# A minibinder against a bacterial DUF2971 protein

The target was a bacterial protein containing a DUF2971 domain. Its binding site combined a helical face, neighbouring strands and several loops, including the N-terminal tail.

Target sequence: MLTDNHEAFFSPSNNQTIWRYMDFTKFISLLETQKLFFARLDQFEDPYEGTWSNAGIQVLRNQVQIGAFSNNAAEQLINFQDIQRKIMFISCWHANEFESAAMWKLYLNSNEGVAIKTDYNTLAISLESAPLKAGISMVRYIDYDNEVIPFNNIFYPITHKRRSFAHEKELRAIMWTPEAIQDPDKILNSVTVDILPSQLIQSVYVSPTAPRWFGELVDNVARRYSLEVPVIHSDLYNRPVF

Starting binder, 69 residues: MKVTARDQVEFLVSYFPYTGISFDDFLELVKIVLGPDFVDEVYSRNIKEEGLSEDELIDLIREIAEERN

The predicted pose of the binder on its target:
């Protein structure tokens, strides 16, 4: 049974709080370059990024076997995912109302982590200057062995991930280069978007395990770059007061 | 910011020359992705025009995608 055509991009509320956790050198790079970095999808560690689910491929091949679809058409829908992964560029954000202890732990190796906090609407406005076609979506987390990604939009694989990654609670900004399909010389390694850090960033959080001198450094760096936003020293691991 | 039928058609039409499949099989791919109503309109306009070339049909697919945008 064919499903209704749906938007492949799953919009949150306009005021959805989003976070980007990063080491200090990435934070400096953002302030210095004024560019938001987008990684090419085929460079992600998860090989399922941008692919149809295993359940979906099985359904598609069953439809071919019963004569509902041409084998050549179905195989090209599957093969298309390889080129798509080279022409899709992603900026990843964590969608949550509060700072995440789990996300802080991903950056705790250096004790020198920060998080930038903003919201969906602010990110959307910042991306209006994007040099390419762009969209923003929440990620759906599914069981790739038992759940089908709908075939009725070729962008759906870009907005789905395996459920093992559900802790990421990802909102992704997505850009794409359709012209590169026809011309390998137009395949990019990455894309950046010019942004104004003072317009994108609503506040900066300093890692709860960072030493006081690091928090003071973040304060001074924000001031030096004229980033006039609150710098919040996370109290996540402070002892409770009774 | 939304993905439109135009965005999907732009990808599919750009991809088609590199597939090596027949145009009929390409229309089956379009049917899977954009639905039977889209392809039915392509066939309807092709009959009305008394048979379009493959290049003219590709231009028609682009035109229908723009109309639905």
């Amino acid at each position: 049974m064919l499903t209704d055509n749906h938007e492949a991009f799953f919009s949150p509320s306009n005021n959805q709080t989003i976070w980007r956790y990063m080491d200090f050198t990435k934070f400096i790079s953002l302030l210095e370059t004024q560019k938001l970095f987008f990684a090419r999808l085929d460079q992600f560690e998860d090989p399922y990024e941008g692919t149809w689910s295993n359940a979906g491929i099985q359904v598609l091949r069953n439809q071919v076997q019963i004569g509902a679809f041409s084998n050549n058409a179905a195989e090209q829908l599957i093969n298309f995912q390889d080129i798509q992964r080279k022409i899709m560029f992603i900026s990843c954000w964590h969608a949550n109302e509060f700072e995440s202890a789990a996300m802080w732990k991903l950056y705790l190796n250096s004790n020198e982590g920060v998080a930038i906090k903003t919201d969906y609407n602010t990110l959307a406005i910042s991306l209006e200057s994007a040099p390419l076609k762009a969209g923003i979506s929440m990620v759906r987390y599914i069981d790739y062995d038992n759940e089908v990604i709908p075939f009725n939009n070729i962008f759906y694989p870009i907005t789905h991930k395996r459920r093992s990654f559900a802790h990421e609670k990802e909102l992704r900004a997505i850009m794409w280069t359709p012209e590169a399909i026809q011309d390998p010389d137009k395949i990019l390694n990455s894309v950046t978007v010019d942004i104004l850090p003072s317009q994108l960033i609503q506040s900066v959080y300093v890692s709860p395990t960072a030493p006081r001198w690091f928090g003071e450094l973040v304060d001074n760096v924000a001031r030096r770059y004229s980033l006039e936003v609150p710098v919040i020293h996370s109290d996540l691991y402070n002892r409770p007061v009774f | 910011m939304k993905v439109t039928a135009r965005d999907q058609v732009e990808f599919l039409v750009s991809y088609f020359p590199y597939t090596g499949i027949s145009f009929d099989d390409f229309l089956e791919l379009v049917k899977i992705v954009l639905g039977p109503d889209f392809v039915d309109e392509v066939y309807s306009r092709n009959i009305k025009e008394e048979g379009l070339s493959e290049d003219e049909l590709i231009d028609l697919i682009r035109e229908i995608a723009e109309e639905r945008n």

All structures and binding outcomes here were predicted from modelled complexes, and none was measured. Each mutant was compared with the template, the best design up to that point. Swaps always refer to the binder, and the residues they contact belong to the target.

## The central pocket and its approaches

The first mutant combined F11I, I21F and L29V. Binder F11 lay in a hydrophobic pocket formed by target F80, I87, M88, I154, F155 and W176, reaching P178 and I181. I21 touched target N72 and Q76, and L29 touched A73 and L77. The result was a tighter predicted binder, which became the template. I11 kept the heart of the pocket but no longer reached M88, P178 or I181; F21 kept the same partners, and V29 added Q76. The smaller isoleucine may have seated helix 1 more comfortably, although the three swaps could not be separated.

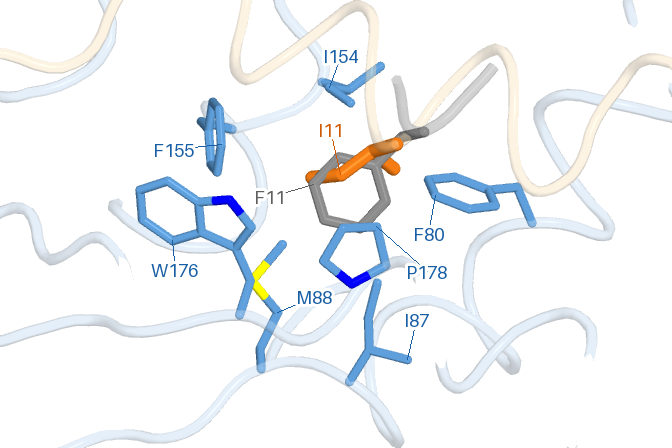
F11I beside target F80, I87, I154 and W176, with the old side chain gray, the new one orange and target residues blue. These views use one predicted model apiece and draw its polar contacts as dashes; the text follows the consensus of the predictions, so the two can differ.

V3A trimmed a valine that rested on target H6, F9, F155 and W176. This left predicted affinity about the same, and the template stayed. A3 merely grazed target N5, while binder T4 gained a hydrogen bond to N153. The valine's packing was apparently dispensable, or its loss was offset.

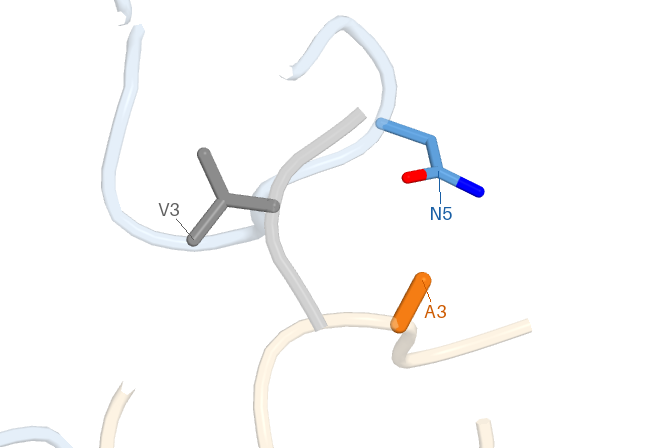
V3A near target N5, with the old binder laid onto the new pose.

Next came I11F, Y15W and D25E. I11 occupied the pocket, Y15 lay against target F80, I83 and I181, and D25 hydrogen-bonded to N72. The predicted change in binding was a large decrease. F11 reached further, to target Q84, M88 and P178, W15 added Q76, and E25 kept the N72 bond. Two enlarged side chains a turn apart may have crowded helix 1, despite touching more of the target.

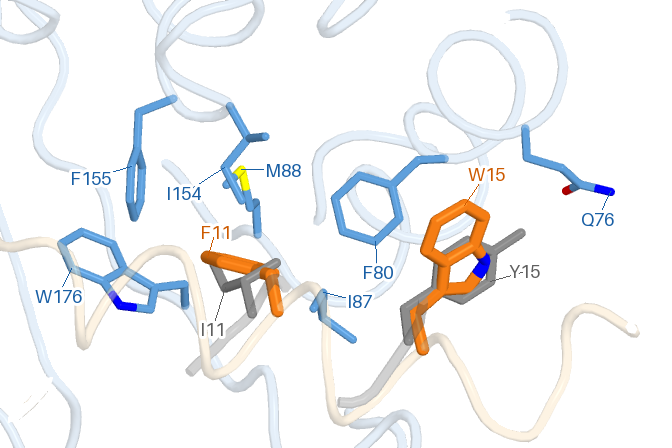
I11F and Y15W among target Q76, F80, I87 and W176.

V3Y, Q8M and V33T altered the N-terminal valine, a glutamine bonded to the backbone of target I154 and packed against F155, and a valine touching N153 and I154. Together they weakened predicted binding. Y3 found no stable partner, T33 retained only I154, and M8 packed without the hydrogen bond. Methionine has no side-chain donor for that backbone, which plausibly contributed.

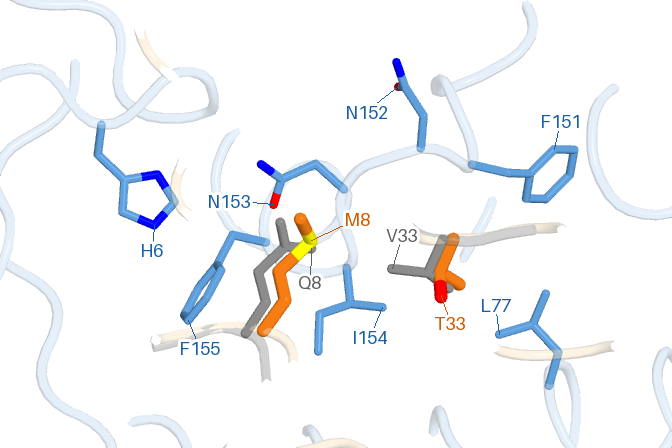
Q8M and V33T beside target N153, I154 and F155.

## The helical face and the binder's ends

In the A5L, F16M and F21G mutant, the original A5 only brushed target H6, F16 lay on Q76, L77 and F80, and F21 touched N72 and Q76. The mutant was predicted to bind about as tightly as the template and was not kept. L5 remained peripheral, M16 preserved the phenylalanine's contacts, and G21 hardly reached Q76. The ring at position 21 therefore seemed unnecessary in this combination.

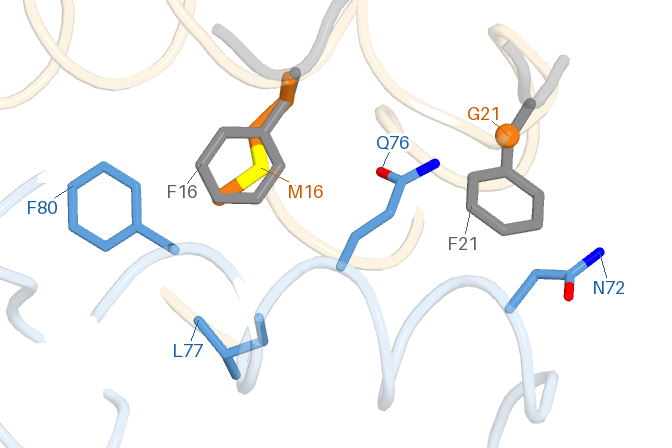
F16M and F21G near target N72, Q76, L77 and F80.

T4I, E10V and F16M replaced a threonine skimming target D4, H6 and K133, a glutamate just reaching P178, and the same F16. These swaps lowered predicted affinity. I4 stayed marginal and V10 packed against P178, but M16 now had no lasting contact, and binder V3 left target H6, F9 and F155. Since F16M and the loss of V3 packing had each been tolerated before, the cause was unclear.

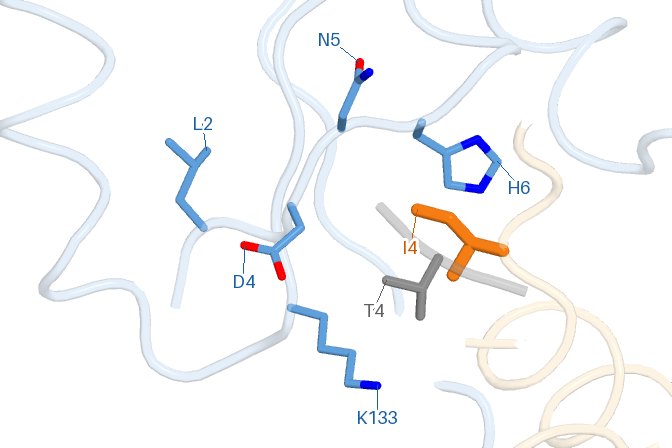
T4I near target D4, N5, H6 and K133.

R68S changed a helix 4 arginine with no consistent target contact. The computed change in binding was negligible, and the template stood. S68 barely approached target M1, as suited a position outside the main interface.

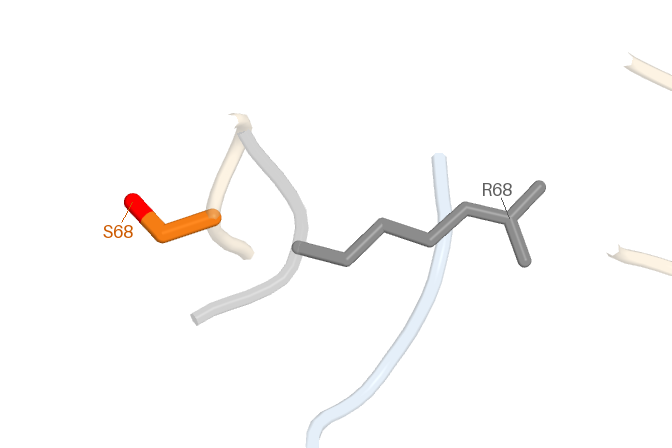
R68S, with no target residue close enough to be drawn.

## The loop around target I154

Q8D, I11F and F16Y changed the glutamine bonded to target I154, the pocket isoleucine, and the phenylalanine on Q76, L77 and F80. The combination weakened modelled binding. D8 retained a backbone bond to I154 but lost F155, F11 again extended to M88 and P178, and Y16 made no persistent contact. Both returns to F11 had fared poorly, suggesting that the pocket preferred isoleucine, though other swaps accompanied each.

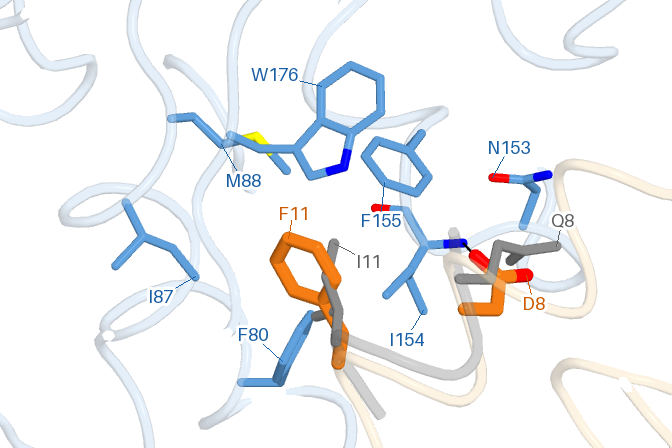
I11F and Q8D beside target F80, M88, I154 and F155.

Q8S, D25H and V33I replaced Q8 on the target's I154 loop, D25 at N72, and V33 against N153 and I154. This mutant was a far looser predicted binder than the template. Its placement was too uncertain to read contacts from. Serine was perhaps too short to stand in for glutamine, but either accompanying swap could also have mattered.

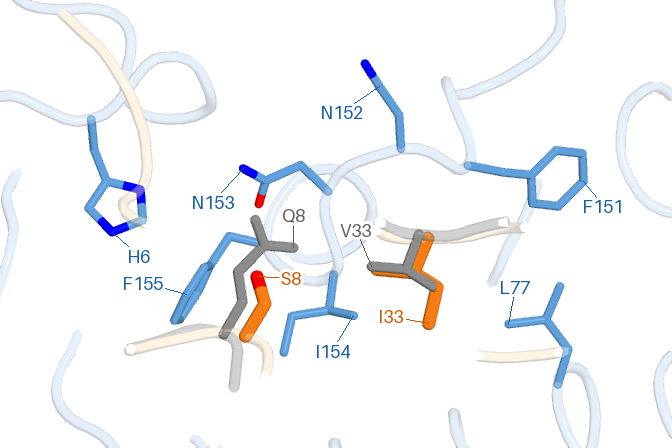
V33I and Q8S with target L77, N153, I154 and F155.

M1I, Q8I and Y15S involved three separate patches: binder M1 on target L127, A134, G135 and I136, Q8 on the loop, and Y15 on F80, I83 and I181. They sharply lowered predicted affinity, and no reliable binding arrangement emerged. Isoleucine cannot supply the glutamine's hydrogen bond, and serine removes the aromatic surface, so several losses may have added up.

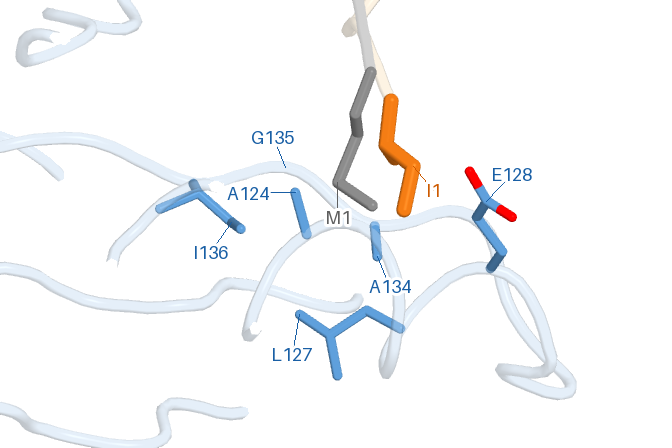
M1I near target L127, A134, G135 and I136.

## The rims near target S70 and Q182

E28T replaced a glutamate that packed on target F69, S70 and A73 and hydrogen-bonded to both the backbone and side chain of S70. The predicted effect on binding was essentially nil, so it was not adopted. T28 kept F69 and A73 without the bonds. Those probably added little, as is common where water competes for polar groups.

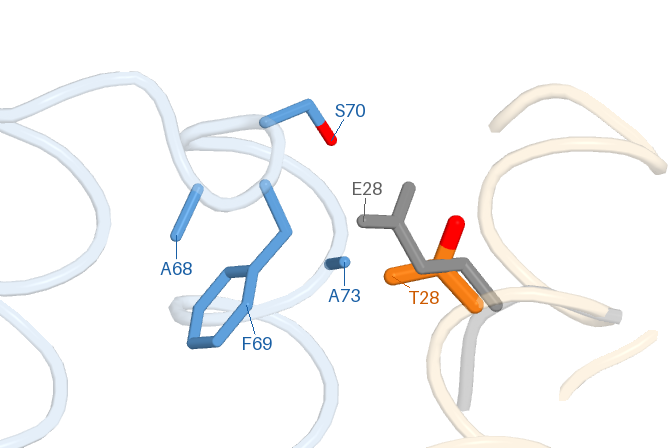
E28T beside target F69, S70 and A73.

E10G, Y15M and R68Q changed the glutamate at the edge of target P178, the tyrosine on F80, I83 and I181, and the distant arginine. They weakened predicted binding. M15 kept the tyrosine's partners and added Q84, G10 remained marginal, and Q68 stayed clear of the target. Glycine may have loosened helix 1, or methionine may have fitted less well than a ring; the contacts did not settle it.

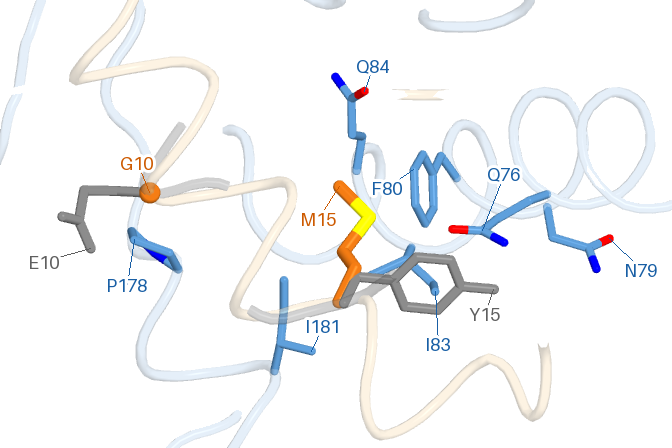
Y15M and E10G near target F80, I83, P178 and I181.

Y18L replaced a tyrosine resting on target Q182. The resulting binder was predicted to be about as tight as the template, which was retained. L18 leaned on target I181 instead, while binder Y15 gained backbone bonds to Q76 and F80. This edge apparently did not require an aromatic ring.

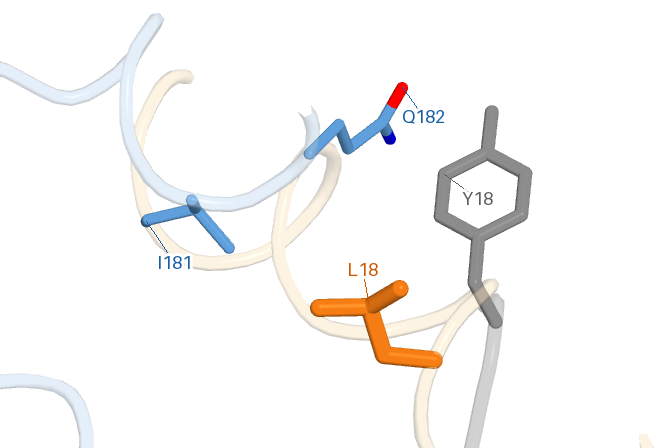
Y18L beside target I181 and Q182.

P17L replaced a helix 1 proline that had no regular contact with the target. It raised predicted affinity and was carried into the template. L17 packed against target Q182, and binder E10 and I11 now touched P178. Leucine also restores the backbone NH that proline lacks, so a more regular helix may have helped alongside the new contact.

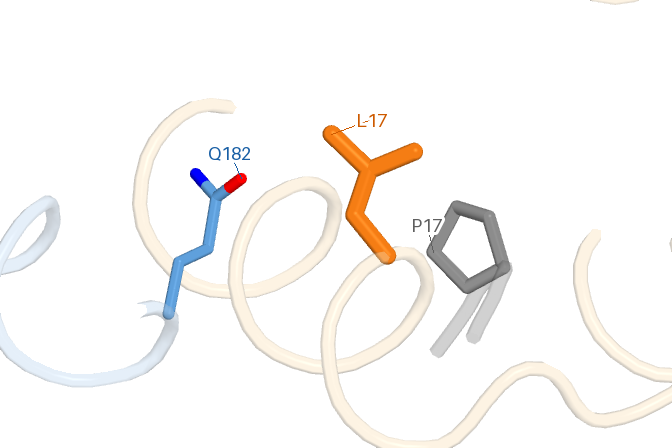
P17L beside target Q182, with the old binder laid onto the new pose.

A5P, Y18K and E28D followed. A5 scarcely met target N5, Y18 now lay on I181, Q182 and P184, and E28 bonded to S70 and touched A73. The predicted change in binding was an increase, making this the new template. P5 stayed peripheral, K18 kept I181 and Q182, and D28 held the S70 backbone while adding F69. Binder M1 also gained target L127, and K31 gained L2. Proline may have steadied the start of helix 1, but no swap could be credited alone.

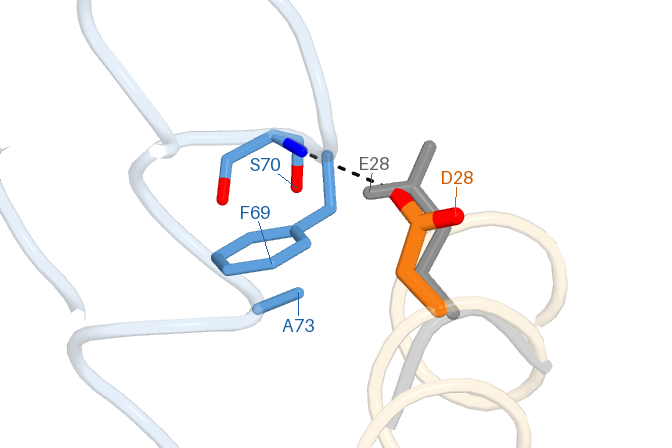
E28D beside target F69, S70 and A73.

## Where the binder's helices meet the loops

Q8N shortened, by one methylene, the glutamine that bonded to target N5 and the I154 backbone while packing on N153, I154 and F155. It weakened predicted binding. N8 kept the I154 bond and gained one to N153, but lost N5 and F155. Glutamine's length and amide probably worked together, since no replacement with a readable pose had kept both the I154 bond and the F155 packing.

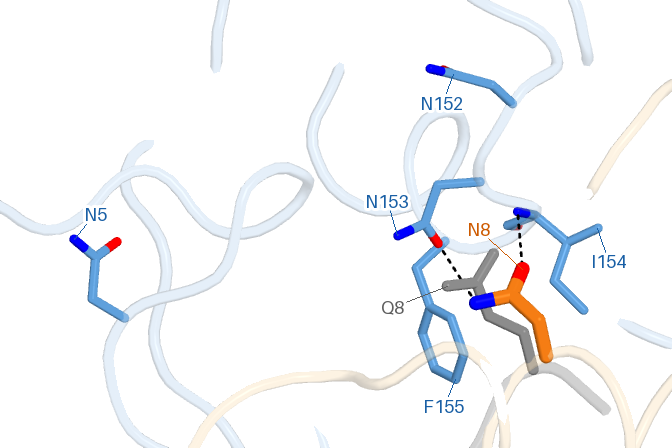
Q8N among target N5, N153, I154 and F155.

L12Y enlarged a leucine that touched target I154. The mutant was a much looser binder in the prediction. Y12 added target L77 and F80, but binder M1 lost A124 and L127, and K2 lost E7. The bulky, polar-tipped ring may have fitted this greasy space badly and shifted the binder.

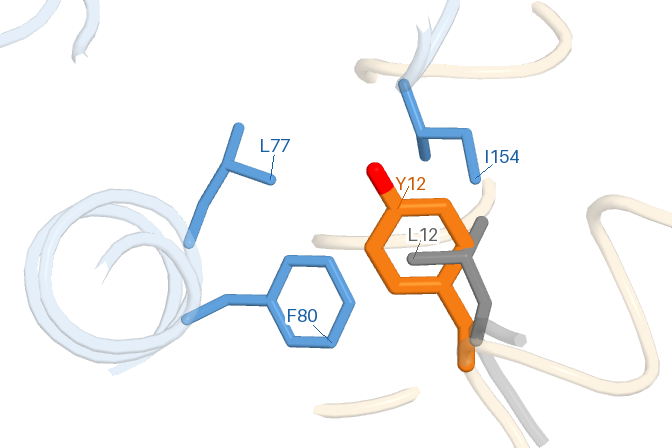
L12Y beside target L77, F80 and I154.

Q8D, K18F and I32V changed the loop-binding glutamine, the lysine on target I181 and Q182, and an isoleucine nestled among L2, L60, F69, L77 and F151. They greatly lowered predicted affinity. D8 bonded to N153 but lost the bonds to N5 and I154, F18 added I83, and V32 no longer reached L2 or L60. Binder M1 also lost much of its packing. Shortening both Q8 and I32 was a plausible cause, though their shares were unknown.

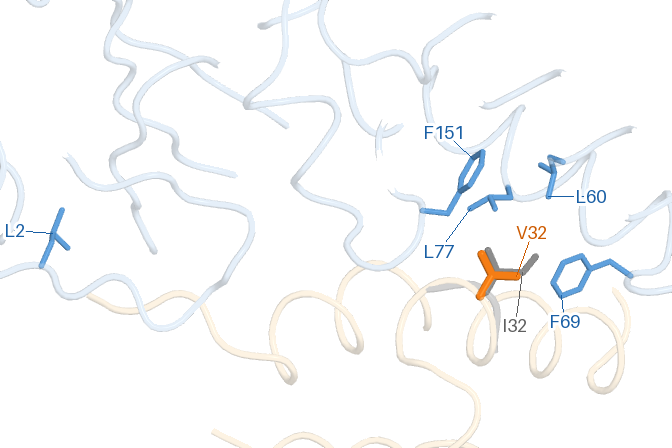
I32V among target L2, L60, F69, L77 and F151.

## What the target wanted

The best design was the template completed by A5P, Y18K and E28D, which also carried F11I, P17L, I21F and L29V. It was predicted to bind far better than the start, with a confidently modelled interface.

Final sequence: MKVTPRDQVEILVSYFLKTGFSFDDFLDVVKIVLGPDFVDEVYSRNIKEEGLSEDELIDLIREIAEERN

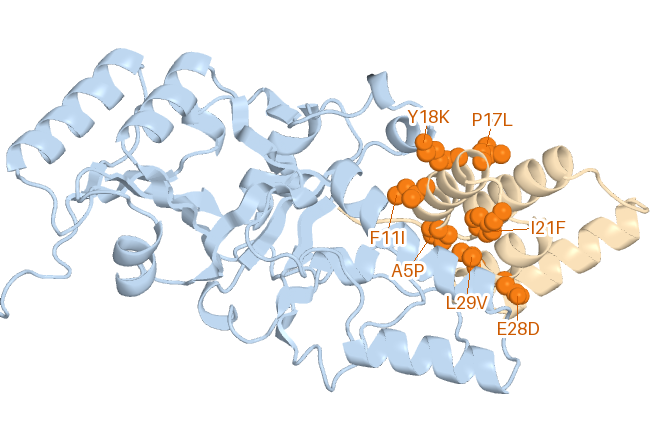
The whole final complex, with the target pale blue, the binder pale orange and side chains that differ from the start as orange spheres.

The predictions favored a close-fitting hydrophobic core with one precise polar contact. Binder position 8 wanted glutamine, long enough to pack on target F155 while bonding to the I154 backbone. Position 12 preferred leucine to tyrosine, and position 17 preferred leucine, against target Q182, to proline. Combined swaps gave less direct support for isoleucine at 11 in the central pocket, tyrosine at 15 over target F80 and I83, and isoleucine at 32 against F69 and F151. Binder M1 on the target's A134 patch, D25 at N72 and V33 at I154 also contributed contacts, but were never tested alone.

Binder positions 3, 18, 28 and 68 tolerated single swaps. The predictions argued against replacing Q8 or enlarging the pocket-facing side of helix 1, where bigger rings reached more of the target yet accompanied weaker modelled binding.